The target was an ATP-binding cassette domain-containing protein from Halobacteria.

Target sequence: MSDILTIDGLTKRFEMHVIDGREVAGLEDVTFDVRDGEFLAVVGESGSGKSSLLKCIHRTYEPTSGTVAYHKGDQTVDLATCDERTVLALRGAEIGYASQFLHEIPRVPAVDVVARPLREQGKSPETAREIARDLLETLQLPEELFEAYPATFSGGERQRVNLARAIAPRPRLLLLDEPTSALDPETREHALDLLESYLDSGTTVVGVFHNRDVVERIADRVVEMDDARVQRVLDCSAYREEVTA

Starting binder: SSREEMRKKALEQFEELLEELKEQGITDEDILFDKMDEFIDSFDIHENFVLSDEVIKIILERLIEFIEEVNR

Computed backbone of the complex, before any changes:
Amino acid sequence: MSDILTIDGLTKRFEMHVIDGREVAGLEDVTFDVRDGEFLAVVGESGSGKSSLLKCIHRTYEPTSGTVAYHKGDQTVDLATCDERTVLALRGAEIGYASQFLHEIPRVPAVDVVARPLREQGKSPETAREIARDLLETLQLPEELFEAYPATFSGGERQRVNLARAIAPRPRLLLLDEPTSALDPETREHALDLLESYLDSGTTVVGVFHNRDVVERIADRVVEMDDARVQRVLDCSAYREEVTA
Amino acid sequence: SSREEMRKKALEQFEELLEELKEQGITDEDILFDKMDEFIDSFDIHENFVLSDEVIKIILERLIEFIEEVNR
């Protein structure tokens, strides 16, 4: 069995001095692995550590302690401690991330937002735009919006662009924060089918989800979080049986 | 340095966001934390820059102060 991530003792604490030195909990002693080519869903209530986990893996947050070992062939990189240059290189080539919502999107047409990571991989502008259009069409963004600016879009329209941007370069590891929460059921099913095709081609997904039906539809395993800790890791079959029983 | 310029830019943009949220009358803590998360992710991705842990702590502390201000 081959793991893409081995996470051991991962802890993130925010030492705050505002108003009597309150601490804000991020992650506490989080330990689990992620298998190469699997869809791992992270679930839990608001404030349980789900977003902090993705941010620590992506290195948006710098972990306080523990390891996030990223495995590629014979090589291992600890994402928790590697330098910034290594983080940026991995984000450009191997690790994709779709946050739930982006606050500000530049004055760039939606199709070009999606095409940019493909051009950075060396694809021609024409090929990158064609791939971007195909993805946006699969995600059912209206064609009249392809040349429009995402700053003017609804939340669901932005979510389509954000997801398309993250998956377009076919990363080895894809981190998703509620990637379908603003999508209607038909569009959501198209997005899940698209994600499955990426899994079949070797992409690994770690995704945060609130919707149980989505988790049961697509996940191989489920990490349950509570109070900044992993409570358990289940095969999805066990997860389905636990709630209905 | 350019790192210090980006840190200053991040903090200034976050204050602008807080002013916008105040003008909109947004006081719900869950919504405010979501806005901070969106801001941090958006800045990280769009500026191709890794914010230091110190800057993240300052942003979080400022949000906590803001939450108390708007719910006083």

Every structure and outcome here is a computed prediction, and none comes from an assay.

We began with H46E, K57N and E61K, which left predicted binding essentially unchanged from the reference, the best design so far. On the binder's second helix, E46 turned glancing contacts into salt bridges with target R116 and R165. On the third, N57 shifted from target M16 to E15, while K61 lost hold of M16, H17 and V18. Gains and losses may have cancelled, and the reference stayed.

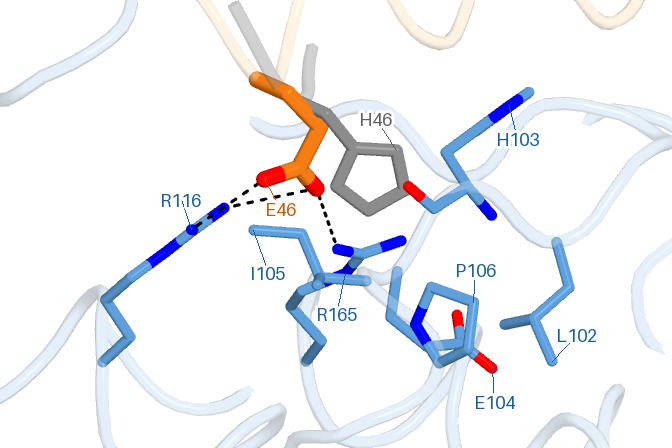
H46E near target I105, R116 and R165, with the old side chain gray, the new one orange and target residues blue. The close-ups each come from a single predicted structure, whose polar contacts are dashed; only those that persist from model to model count as bonds in the text.

The L17Y, S42D and E61D form was predicted to perform worse than the reference. Y17, on the first helix, kept leucine's contact with target H103, and D42 hydrogen-bonded to that residue's backbone. The shortened D61, however, only grazed target M16 and lost H17 and V18, a possible cost.

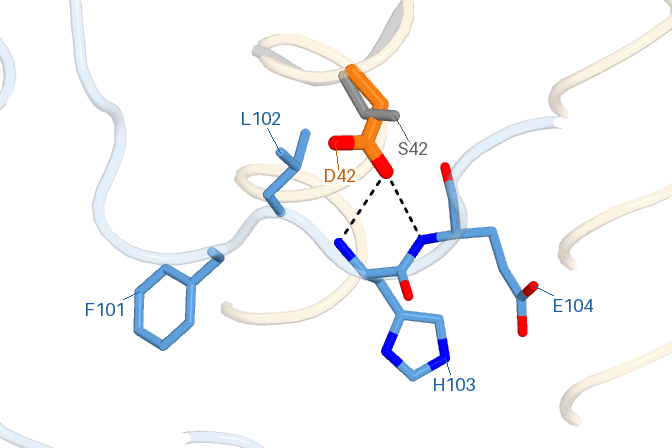
S42D beside target F101 through E104.

Our model estimated that D44E, K57F and E68F sharply diminished binding, leaving no reliable complex. Binder D44 had held target T60 by a hydrogen bond and R91 by a salt bridge, a pairing that may need aspartate's short reach. Binder K57 had touched target M16, whereas E68 had no stable partner.

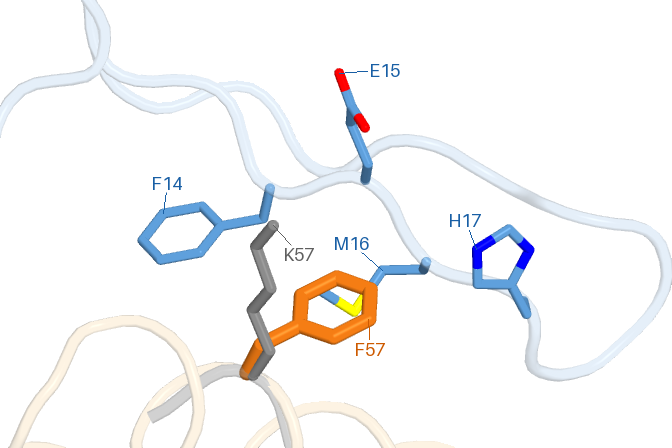
K57F, laid onto the earlier pose, near target F14 through H17.

E38R, I56W and K57F left the predicted hold far looser, with no trustworthy placement. The original side chains had rested against target F101, Y61 and M16, respectively. Added bulk on the third helix may have crowded the interface, though the charge reversal at 38 could also have mattered.

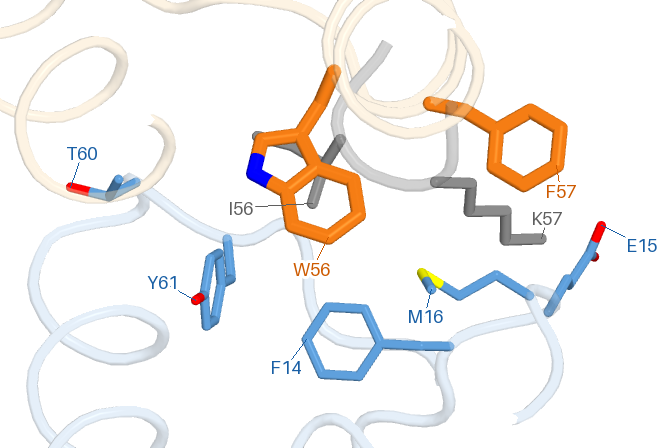
K57F and I56W near target F14, M16 and Y61.

I40N, H46R and I56Y rendered the binder less potent in the prediction, and it docked differently. N40 lost a faint contact with target T60 and Y61, Y56 left Y61, and R46 moved to M16 and H17. Arginine may have been unwelcome near target R116 and R165, where glutamate had found partners.

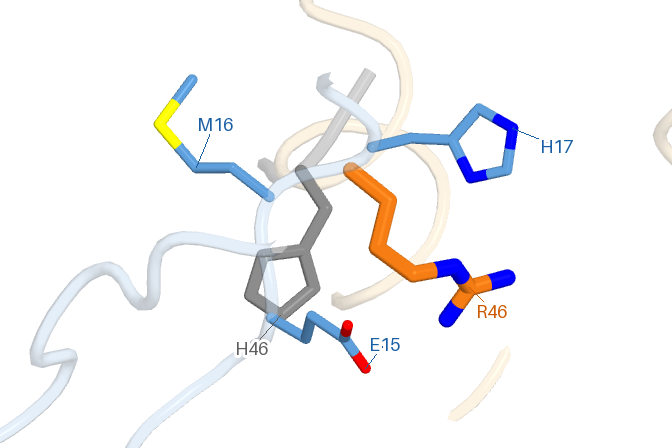
H46R near target E15, M16 and H17, with the old binder laid onto the new pose.

The computed verdict on S42K, D44F and D53E was greatly reduced binding, without a dependable structure. Phenylalanine could not supply binder D44's polar bonds to target T60 and R91. Binder D53 had paired with target K12 close to the acidic E62, where a longer acid might fit poorly. S42 had only skimmed the target.

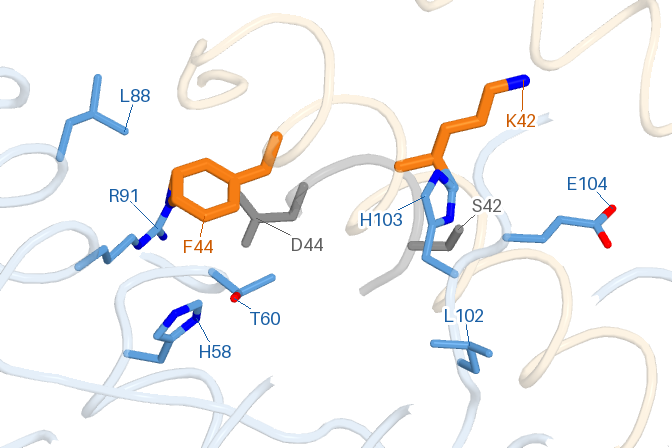
D44F and S42K near target T60, R91 and H103.

When K57P, E61D and E68Y entered the reference, predicted binding weakened drastically and no convincing complex emerged. Proline probably disrupted the third helix, just where binder K57 and E61 had met target M16.

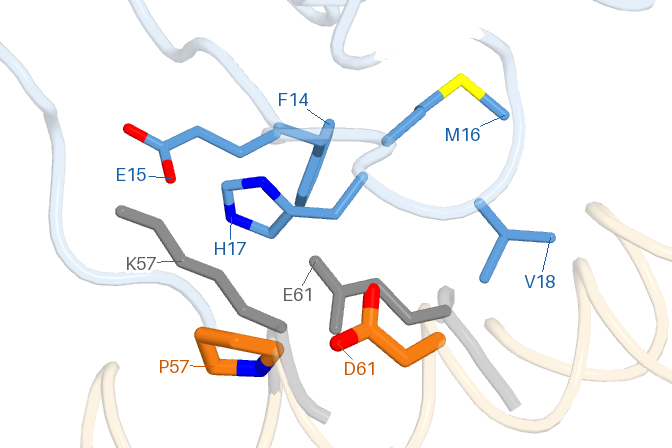
E61D and K57P near target F14 through V18.

The D41N, E61K and I64R form was predicted to outperform the reference, and replaced it. On the second helix, N41 gave up a salt bridge to target K55 and a hydrogen bond to Y97, but bonded to the backbone of F101. K61 retained only target M16, which R64 now leaned against where isoleucine had merely brushed it. The long stems of these basic side chains may have suited methionine.

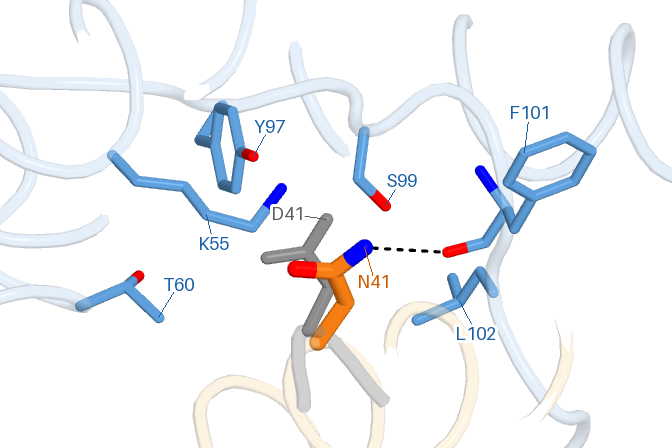
D41N among target K55, Y97, S99 and F101.

Our model estimated that R3K, N41D and L51Y boosted binding further, making this the reference. The restored D41 regained target K55 and hydrogen-bonded to S99, suggesting that the previous gain had come from the other swaps. K3 loosened arginine's link to target E84. In the binder's loop, Y51 made only light contact, but nearby F49 and D53 gained backbone hydrogen bonds with target R91 and E62.

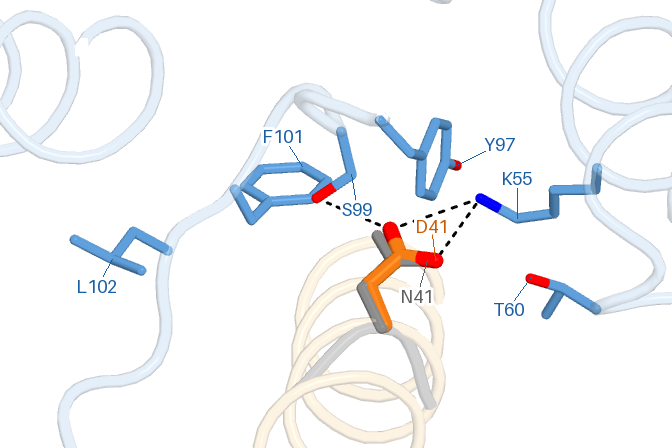
N41D among target K55, Y97, S99 and F101.

E38V, S52N and D53E left the modelled hold much looser, with no credible arrangement. Valine could not reproduce binder E38's side-chain hydrogen bond to target H103, while S52 had scarcely met the target. D53E had now appeared in two collapses, hinting that the spot between target K12 and E62 preferred the shorter acid.

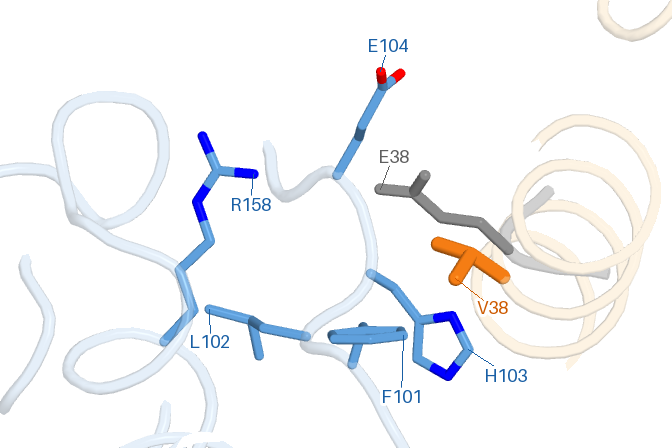
E38V near target F101, H103 and R158.

F49V, V50A and Y51A rendered the binder far less potent in the model, its position uncertain. Binder V50 had nestled against target E84, V87 and L88, and F49 had bonded through its backbone to R91. Shrinking these loop residues probably removed both hydrophobic contact and support for the loop's shape.

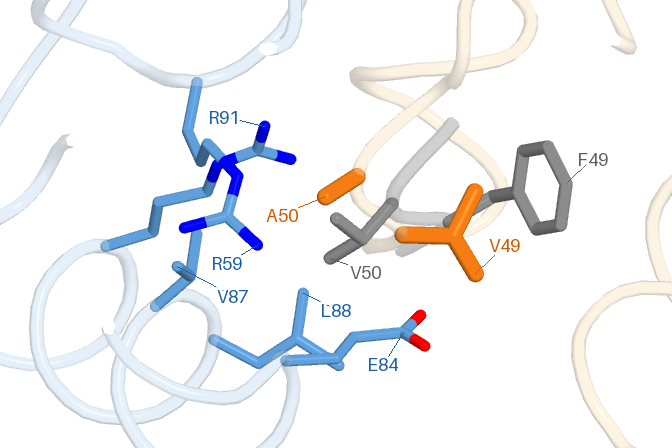
V50A and F49V near target V87, L88 and R91.

The computed verdict on Y51H, K57N and R64D was essentially unchanged binding, so the reference stayed. H51 remained peripheral. N57 traded lysine's salt bridge with target E15 for a hydrogen bond to its backbone. D64 kept target M16 and added I19, suggesting that position 64 did not require a positive charge.

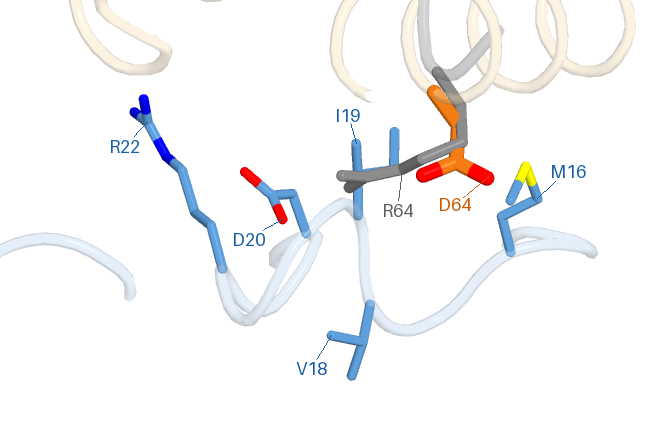
R64D near target M16, I19 and D20.

When E29L, S42E and Y51W were introduced, predicted binding fell steeply and the complex could not be reliably modelled. Binder E29 had lain against target R22, and S42 had come to hydrogen-bond with the backbone of target H103. Glutamate may have been too large there, though the bulky tryptophan was another suspect.

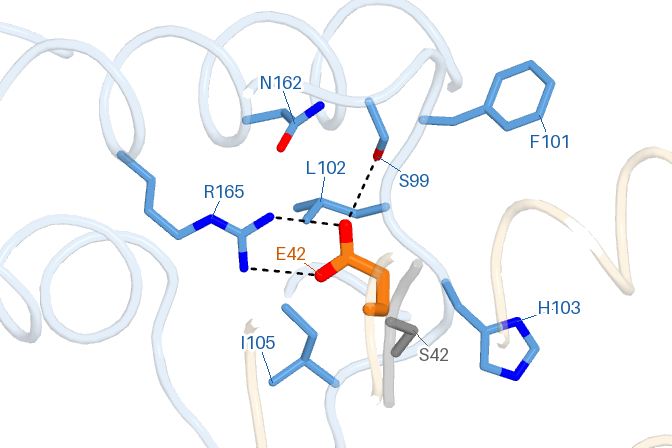
S42E near target F101, H103 and R165.

The E29V, K57N and E65D form performed better in the prediction and became the reference. V29, early in the second helix, touched target D20 as well as R22. N57 again bonded to the backbone of target E15, and binder I56 and L60 gained target F14 and I19, respectively. Position 65 had no lasting contact either way. K57N had twice accompanied neutral outcomes, so V29 may have contributed, though it was never tested alone.

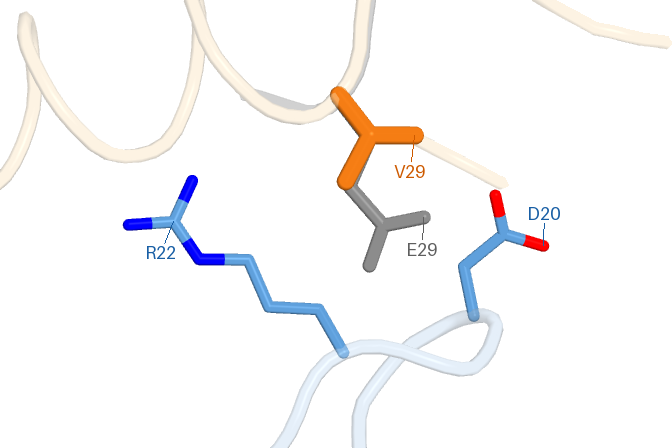
E29V beside target D20 and R22.

Our model estimated that K3R, N57D and L60N diminished binding. R3 kept the salt bridge to target E84, but D57 lost its hydrogen bond and set a negative charge beside target E15. N60 lost leucine's contacts with target F14 and V24, keeping only I19. Repulsion and lost hydrophobic contact were both plausible causes.

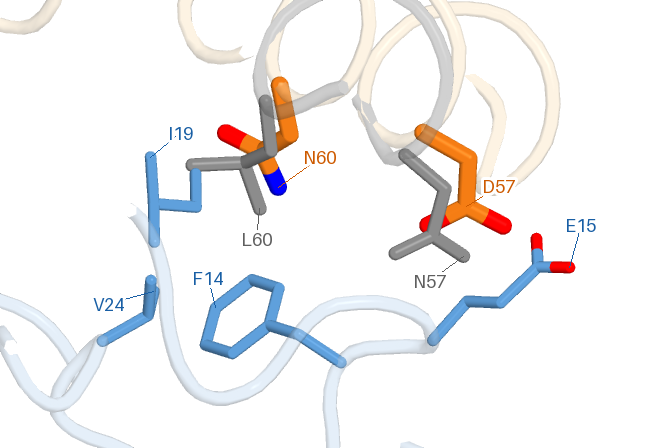
L60N and N57D near target F14, E15, I19 and V24.

The best design therefore came from the E29V step. It carried R3K, E29V, L51Y, K57N, E61K, I64R and E65D, and was predicted to bind far better than the start.

Final binder: SSKEEMRKKALEQFEELLEELKEQGITDVDILFDKMDEFIDSFDIHENFVYSDEVINIILKRLRDFIEEVNR

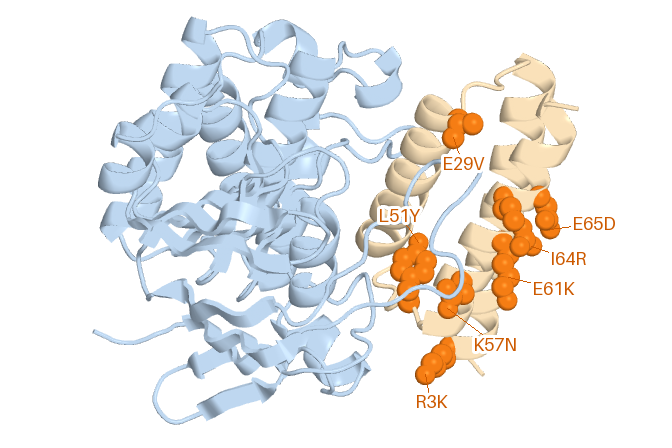
The final complex, with the target pale blue, the binder pale orange and side chains differing from the start as orange spheres.

What did this target want? Since swaps always came in groups, the lessons are inferences. The predictions favored aspartates at binder positions 41, 44 and 53, facing target K55, R91 and K12, and a basic residue at 3 facing E84. They favored hydrophobic side chains at binder 33, 56 and 60 for the patch formed by target F14, I19, V24 and Y61, and valine at 50 for V87 and L88.

Around that core, the best model placed binder E38 against target F101, V29 against D20 and R22, N57 on the backbone of E15, and K61 and R64 along M16. The predictions argued against enlarging binder residues 42, 44, 53 or 56, trimming the loop at 49 to 51, putting a polar residue at 60, or placing proline, phenylalanine or aspartate at 57.